# Mutating a minibinder against a CBS domain protein

The target is a CBS domain-containing protein from Chloroflexota, and the sequence used here may be just one domain of it. The binding site is a mostly helical surface with both hydrophobic and charged side chains.

Target sequence: MHRILVSEIMSAPVITIDPDALAVDAAALMEGNNVRRVIVTDQDGYMCGIVTDADVLEAETAESVASRYDPDVDKEWLTVRDVMTADVVAVGPEASIGQLVEKMMETKIGGIPVVQAADDTWGKLVPIGIVTETDIFRLISEAWRADEASRTGSS

Starting minibinder, 79 residues: SDEGLTPEEKIARFSRLAREFVAKYFPSGEAPDEAFAKKWNEEKPLMSPDVALNIKYGYMLHMVRAIEEGKSLSNFNSN

This is the structural model for those sequences.
Amino acid sequence: MHRILVSEIMSAPVITIDPDALAVDAAALMEGNNVRRVIVTDQDGYMCGIVTDADVLEAETAESVASRYDPDVDKEWLTVRDVMTADVVAVGPEASIGQLVEKMMETKIGGIPVVQAADDTWGKLVPIGIVTETDIFRLISEAWRADEASRTGSS
Amino acid sequence: SDEGLTPEEKIARFSRLAREFVAKYFPSGEAPDEAFAKKWNEEKPLMSPDVALNIKYGYMLHMVRAIEEGKSLSNFNSN
């Protein structure tokens, strides 16, 4: 029996964005990296939120309609802070992938940051990776193929 | 929907639902891949959101535990 830690399969280094960046820049960052969400960090590198491509698209669509009437008078460029989720569900690097999937099941959240406590600043979390449903399915698919390859006419 | 169930009872319910789904669409024990993802996306609008998520996470949890325990991954669909 071998416990597999989230730190062994997580996507790292994390893709992050500043909360004062424009929401459109977060969307471009997600598209450019082929990810559906990115972690928001302050200038000290502490996690303060998470933002998804769907959240940006919805917010930018509503703002685009509103600004059509007079965009020069009211330049309402949405920031990451305006659209992000600040209450981030996360796990530590020593969590097992079983514990991570249990967390996904309990919360219905499909992408969970892996974080660790800052050394000298209590209450602050440093994101070191992220694990998504896609990462879990990739692990399953790879393990399945390895299992099939190792079988010698049985199963 | 699953309130009042012990963790063990929830896992057993999720495993049963996931097994039924896999048996319906991958009766030969095929590896999860793009075909699995496409079939899943076609079927989940036809079921309640809670059932769909429970099936997905039940499958994931079963497979991850089998990987960690060194068990055969083809046992998911065994009779």
């Amino acid at each position: 029996m071998h416990r597999i830690l989230v730190s062994e399969i997580m996507s790292a280094p994390v893709i992050t964005i500043d909360p004062d960046a424009l929401a459109v820049d977060a969307a471009a960052l997600m598209e450019g990296n082929n990810v559906r969400r990115v972690i928001v960090t302050d200038q000290d590198g502490y996690m303060c939120g998470i933002v998804t491509d769907a959240d940006v698209l919805e917010a930018e669509t509503a703002e685009s309609v509103a600004s059509r009437y007079d965009p020069d008078v009211d330049k309402e460029w949405l920031t990451v802070r305006d659209v992000m989720t600040a209450d981030v569900v996360a796990v530590g690097p020593e969590a097992s992938i079983g514990q991570l999937v249990e967390k996904m099941m309990e919360t219905k959240i499909g992408g969970i940051p892996v974080v660790q406590a800052a050394d000298d600043t209590w209450g602050k979390l440093v994101p070191i990776g992220i694990v998504t449903e896609t990462d879990i399915f990739r692990l399953i698919s790879e393990a399945w193929r390895a299992d099939e390859a190792s079988r010698t006419g049985s199963s | 929907s699953d309130e009042g169930l012990t963790p063990e009872e929830k896992i057993a319910r999720f495993s049963r639902l996931a097994r039924e789904f896999v048996a319906k669409y991958f009766p030969s024990g095929e590896a999860p891949d793009e075909a699995f993802a496409k079939k899943w996306n076609e079927e989940k609008p036809l079921m309640s959101p809670d059932v769909a998520l429970n099936i997905k996470y039940g499958y994931m949890l079963h497979m991850v535990r089998a990987i960690e325990e060194g068990k055969s991954l083809s046992n998911f669909n065994s009779n």

The binder's third helix supplies most of the starting interface, meeting target residues that include Val101, Met105, Glu133, Phe137 and Ile140. Binder loops reach the target's Trp144.

All structures and binding effects here come from computation, not experiment. Each variant adds one mutation to the baseline, the best design so far, and is judged against it.

## Variant 1

Q: Binder loop residue Ser74 grazes the target's Trp144, Asp147 and Arg151. What does p.Ser74Pro do?

A: The modelled interface holds steady, so the starting design remains the baseline. Pro74 keeps only a faint contact with Trp144, and binder Met60 leaves target Val101. The serine's light contacts probably contribute little.

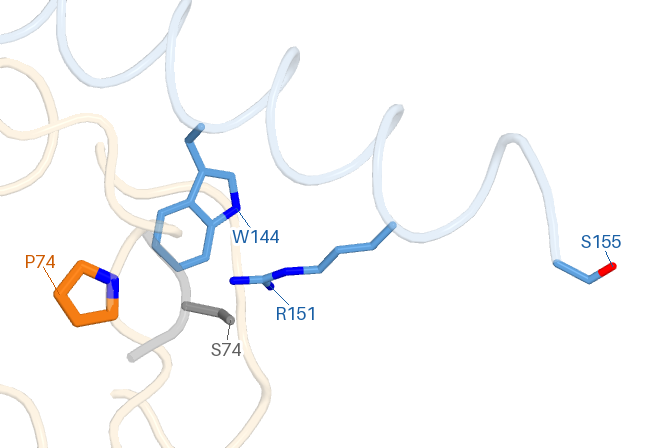
The p.Ser74Pro site with target Trp144, Arg151 and Ser155, showing the old side chain in gray, the new one in orange and target residues in blue. In every panel, a dashed line is a polar contact in that particular model; the description keeps to bonds found in a majority of the models.

## Variant 2

Q: In the same binder loop, Leu73 rests against target Ala143 and Trp144. How does p.Leu73Phe fare?

A: It roughly matches the baseline in silico and is not kept. Phe73 retains both partners and adds target Asp147, including a backbone hydrogen bond. Other contacts appear too, such as binder Ile11 with target Met105. Leucine may already cover the useful part of this patch.

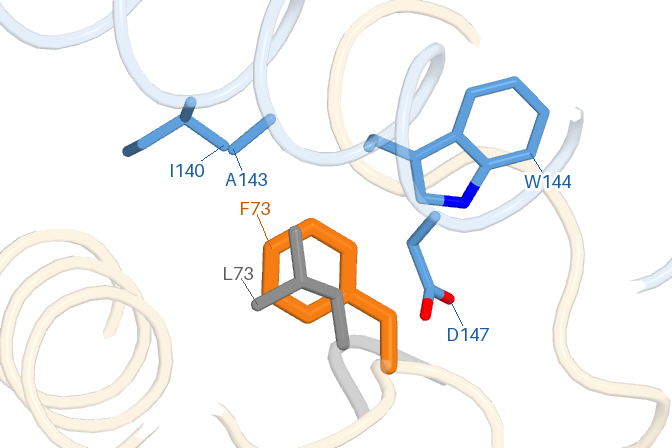
The p.Leu73Phe site with target Ile140, Ala143, Trp144 and Asp147.

## Variant 3

Q: Glu68, in binder helix 3, lies against target Arg3, Ile4 and Ile97 and hydrogen-bonds to the target backbone at His2 and Ile4. What follows from the charge reversal p.Glu68Lys?

A: Predicted binding hardly changes, and Glu68 stays. Lysine gives up those interactions and only brushes target Met1. This suggests that contacts with the target's N-terminal segment carry little weight.

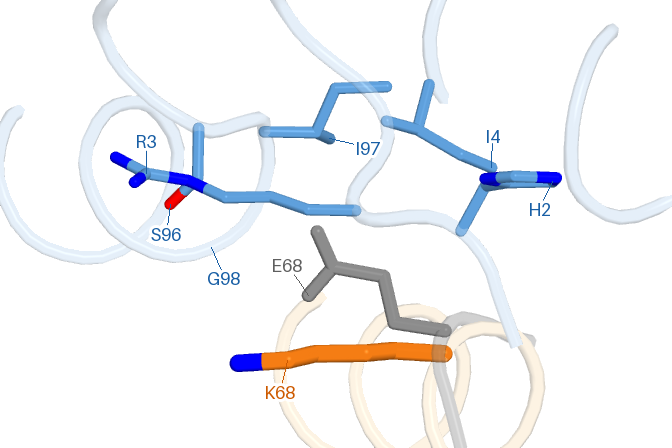
The p.Glu68Lys site with target residues including His2, Arg3, Ile4 and Ile97.

## Variant 4

Q: Binder loop residue Ser72 just reaches target Asp147. What is the effect of p.Ser72Tyr?

A: The variant performs like the baseline in silico and is set aside. Tyr72 lies against target Asp147 and Arg151, while binder Lys56 loses its packing with target Glu133. Covering charged, probably exposed side chains may offer little reward.

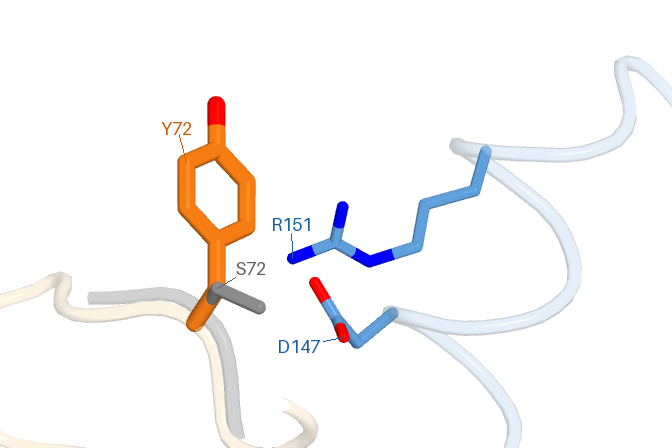
The p.Ser72Tyr site with target Asp147 and Arg151.

## Variant 5

Q: Leu53, in binder helix 3, leans on target Lys108. How does p.Leu53His compare?

A: The modelled interface is about as good as before, so Leu53 remains. Histidine keeps the Lys108 contact, touches target Met105 and hydrogen-bonds to its backbone. Binder Asp50 also gains a salt bridge with Lys108. These polar interactions may only repay the cost of displacing water.

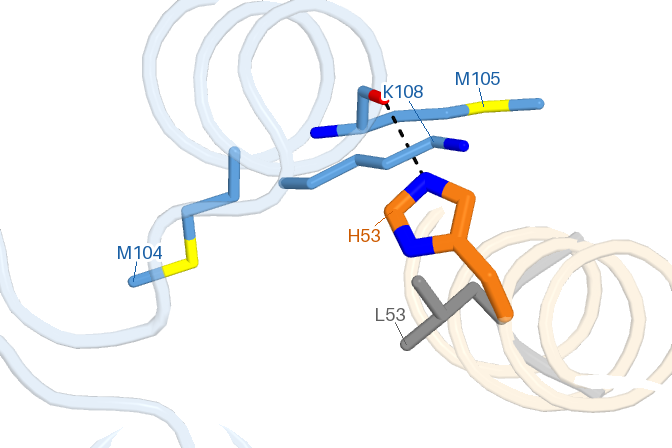
The p.Leu53His site with target Met104, Met105 and Lys108.

## Variant 6

Q: Binder Leu73 still meets target Ala143 and Trp144. What happens with the larger ring of p.Leu73Trp?

A: No clear change in binding is predicted, and the baseline stands. Trp73 holds on to Trp144 alone, and some helix 3 packing disappears, including binder Met60 against target Val101. Together with the phenylalanine result, this suggests that the position accepts various bulky hydrophobic residues without rewarding size.

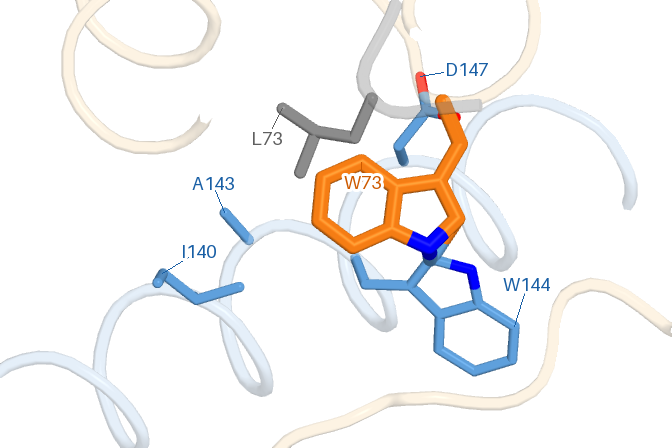
The p.Leu73Trp site with target Ile140, Ala143, Trp144 and Asp147.

## Variant 7

Q: Glu69, in binder helix 3, contacts target Met1. What comes of shortening it with p.Glu69Asp?

A: The result in silico is neutral, and the mutation is dropped. Asp69 only skims Met1. Among other shifts, binder Asp50 pairs with target Lys108, while binder Phe36 parts from target Phe137. The changes may cancel, or each may matter little.

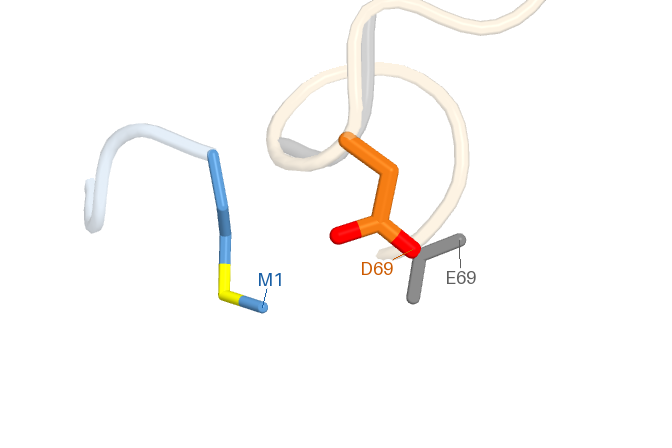
The p.Glu69Asp site with target Met1.

## Variant 8

Q: Phe14, in binder helix 1, sits against target Met105. How does the design respond to p.Phe14Leu?

A: Predicted binding stays level, so Phe14 is retained. Leucine also reaches Met105, and binder Leu61 joins it there. A hydrophobic side chain seems sufficient, with no need for an aromatic ring.

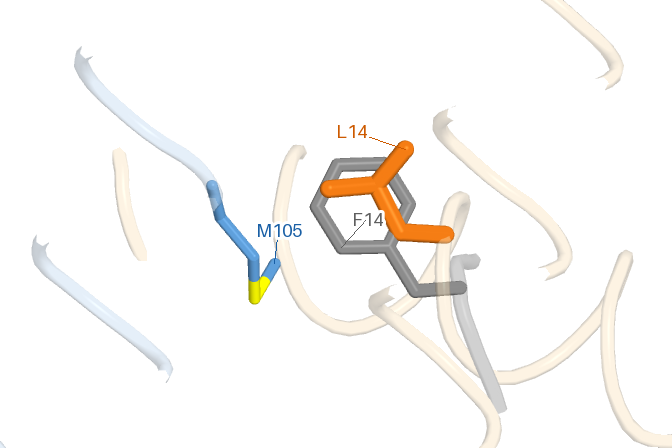
The p.Phe14Leu site with target Met105.

## Variant 9

Q: Binder loop residue Gly29 makes glancing contact with target Trp144. What does p.Gly29Lys change?

A: The variant is about even with the baseline in silico and is not carried forward. Lys29 touches Trp144 just as lightly, so its long side chain probably finds no useful partner.

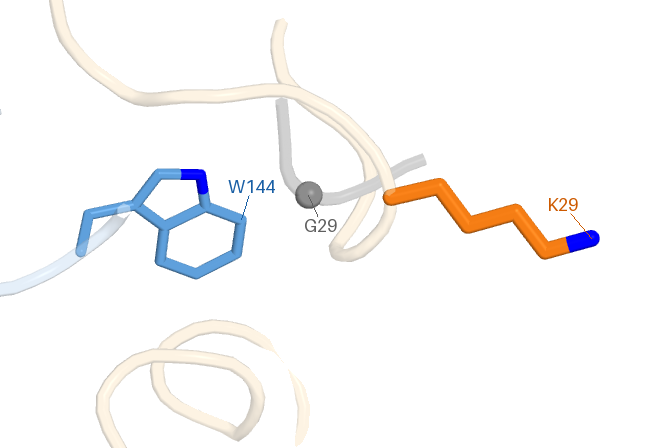
The p.Gly29Lys site with target Trp144.

## Variant 10

Q: Ala31, in the loop before binder helix 2, nestles against target Trp144. What is the result of p.Ala31Val?

A: The modelled interface improves greatly, and this variant becomes the baseline. Val31 itself only grazes Trp144, but binder Asp33 gains a hydrogen bond to target Ser141, and binder Leu61 meets target Met105. That last contact also appears in neutral variants, so it is unlikely to explain the gain. The branched valine may instead restrict the loop and change how its neighbors sit on the target, an indirect effect that the contacts alone cannot establish.

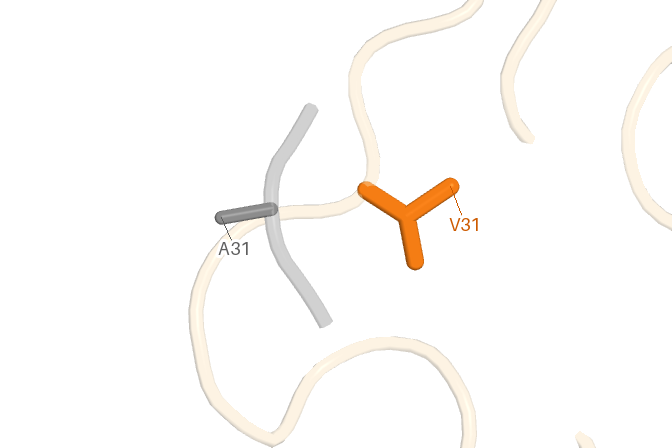
The p.Ala31Val site, with the old binder laid onto the new pose and no target residue near enough to draw.

## Variant 11

Q: With Val31 in place, binder Ser74 lightly touches target Asp147 and Arg151. How does p.Ser74Glu fare?

A: It is predicted to diminish binding sharply, so Ser74 stays. Glu74 lies against Arg151 and forms a salt bridge with it, while binder Phe36 loses target Phe137. The same loss has no evident cost in variant 7, so the contacts do not readily explain the outcome. Since proline is tolerated here in the starting design, the trouble may be the added negative charge near Asp147.

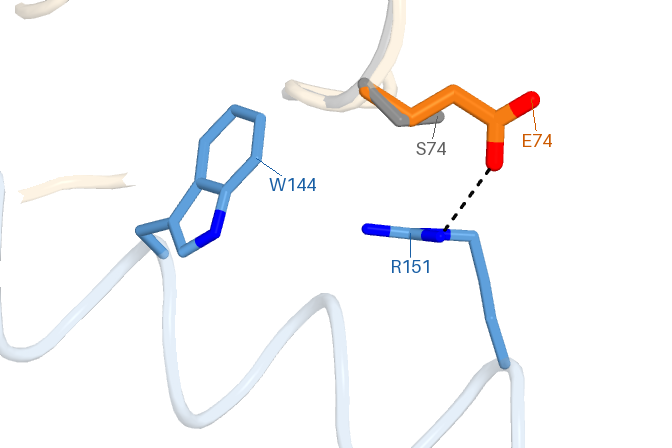
The p.Ser74Glu site with target Trp144 and Arg151.

## Variant 12

Q: Asp33, at the start of binder helix 2, hydrogen-bonds to target Ser141, contacts target Trp144 and forms a salt bridge with target Arg145. What does p.Asp33Pro do?

A: The variant outperforms the baseline in silico and replaces it, carrying both Val31 and Pro33 forward. Proline gives up the polar interactions and fits against target Ile140, Ser141 and Trp144. Binder Glu34 takes over hydrogen bonding to Ser141, binder Met63 meets Trp144, and binder Ile11 reaches target Glu102. The nonpolar ring probably suits this largely hydrophobic patch, and proline's constrained backbone is often favorable where a helix begins.

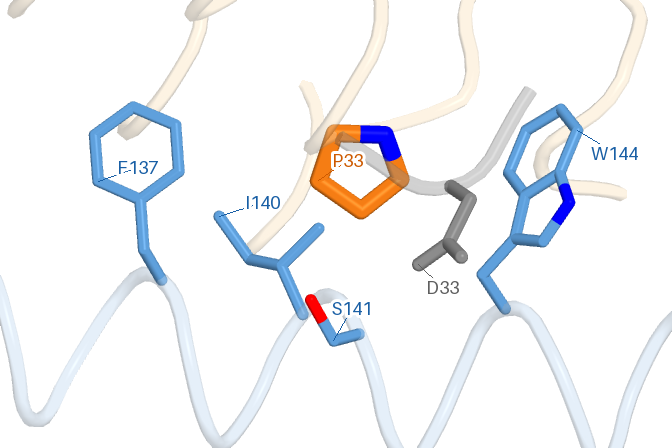
The p.Asp33Pro site with target Phe137, Ile140, Ser141 and Trp144, the old binder laid onto the new pose.

## Variant 13

Q: Binder Leu53 contacts target Lys108 in this baseline too. What is the effect of p.Leu53Trp?

A: The modelled interface neither improves nor deteriorates appreciably, and leucine is kept. Trp53 spans target Lys108 and Ile109. Elsewhere, binder Val64 gains target Ile140, while binder Glu30 approaches the like-charged target Glu148. With histidine also neutral, position 53 looks like a tolerant edge of the interface.

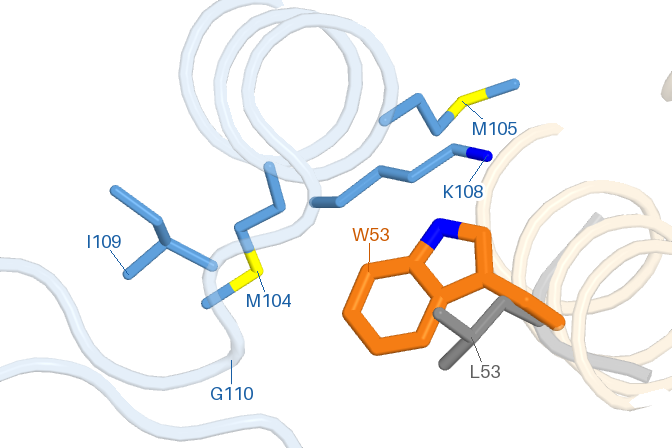
The p.Leu53Trp site with target Met104, Met105, Lys108, Ile109 and Gly110.

## Variant 14

Q: Binder loop residue Pro32 now rests on target Trp144. What follows from p.Pro32Gly?

A: Binding is predicted to be much the same, and Pro32 remains. Glycine scarcely reaches Trp144 and binder Glu34 loses its hydrogen bond to target Ser141, but binder Pro33 gains target Phe137. The flanking Val31 and Pro33 may be enough to hold the loop in shape.

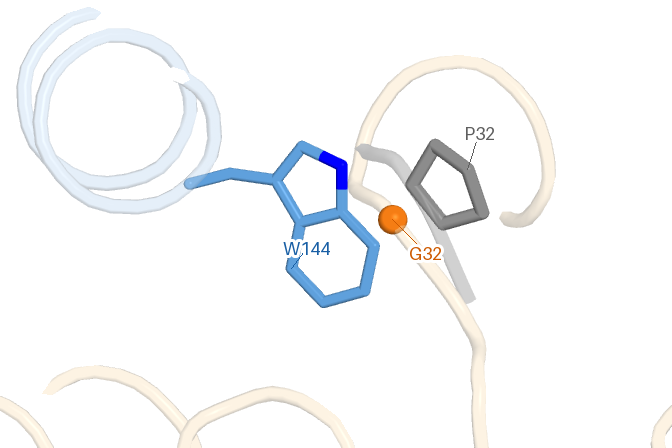
The p.Pro32Gly site with target Trp144.

## Variant 15

Q: Ile11, in binder helix 1, touches target Glu102. How does trimming it with p.Ile11Val turn out?

A: The two designs are comparable in silico, leaving the baseline unchanged. Val11 loses Glu102 and only brushes target Met105, while binder Ser74 settles against target Arg151. The isoleucine's contact appears dispensable.

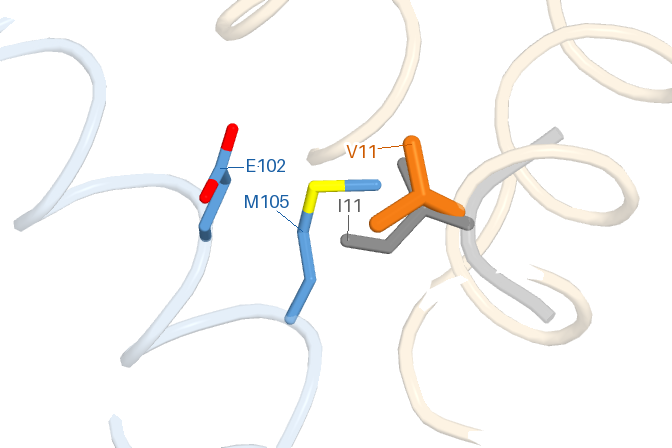
The p.Ile11Val site with target Glu102 and Met105.

## Variant 16

Q: Starting again from binder Ile11 against target Glu102, what does the polar substitution p.Ile11Thr do?

A: It makes little difference to predicted binding and is not adopted. Thr11 has no consistent contact with the target. As with valine, the likely reason is that this position is peripheral.

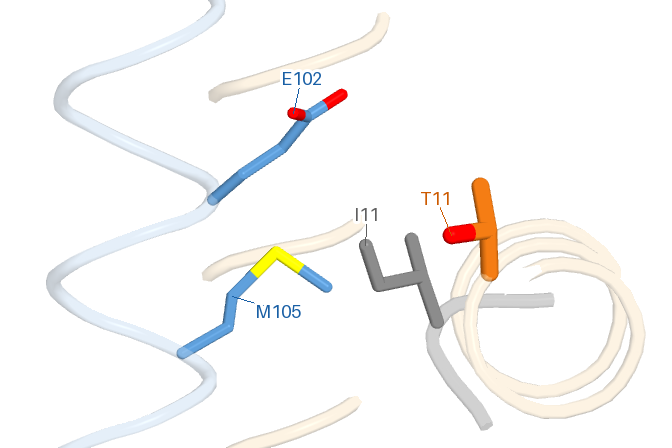
The p.Ile11Thr site with target Glu102 and Met105.

## The best design and what the target wants

The best design carries p.Ala31Val and p.Asp33Pro. It far outperforms the start in silico, and its interface is predicted with confidence.

Final sequence: SDEGLTPEEKIARFSRLAREFVAKYFPSGEVPPEAFAKKWNEEKPLMSPDVALNIKYGYMLHMVRAIEEGKSLSNFNSN

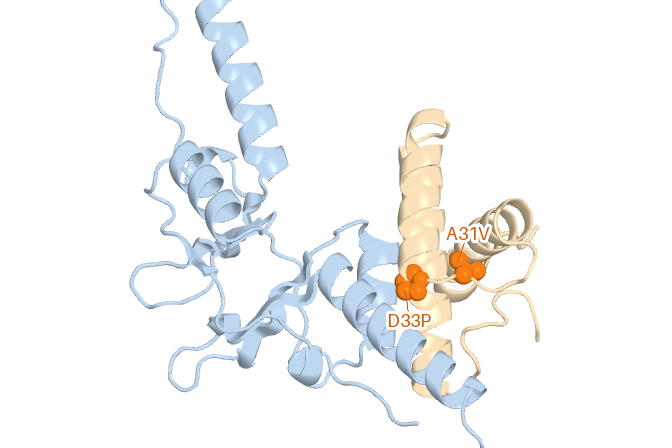
The whole final complex, with the target in pale blue, the binder in pale orange and the side chains that differ from the start as orange spheres.

The predictions favor a hydrophobic helix face with charged partners around it. On the binder, Tyr57, Met60, Leu61 and Val64 cover the target patch formed by Ile97, Val101, Met104 and Met105. Binder Phe36, Tyr59, Met63, Ile67 and Leu73 follow the target helix bearing Phe137, Ile140, Ala143 and Trp144. Salt bridges join binder Glu30, Asp50, Lys56 and Arg65 to target Arg151, Lys108, Glu133 and Glu102, respectively, and binder Tyr57 hydrogen-bonds to Glu133. Most of these binder positions are not varied here, so their importance is inferred from the modelled structure.

The clearest predicted preference lies where the binder enters helix 2: valine over alanine at position 31, and proline over aspartate at position 33, facing target Ile140 and Trp144. Binder positions 14, 53 and 73 do as well with leucine as with the aromatic residues tried, and positions 11, 29, 32, 68, 69 and 72 tolerate their tested mutations without benefit. The predictions argue against glutamate at binder position 74, despite its salt bridge, and against choosing a side chain simply because it adds contacts.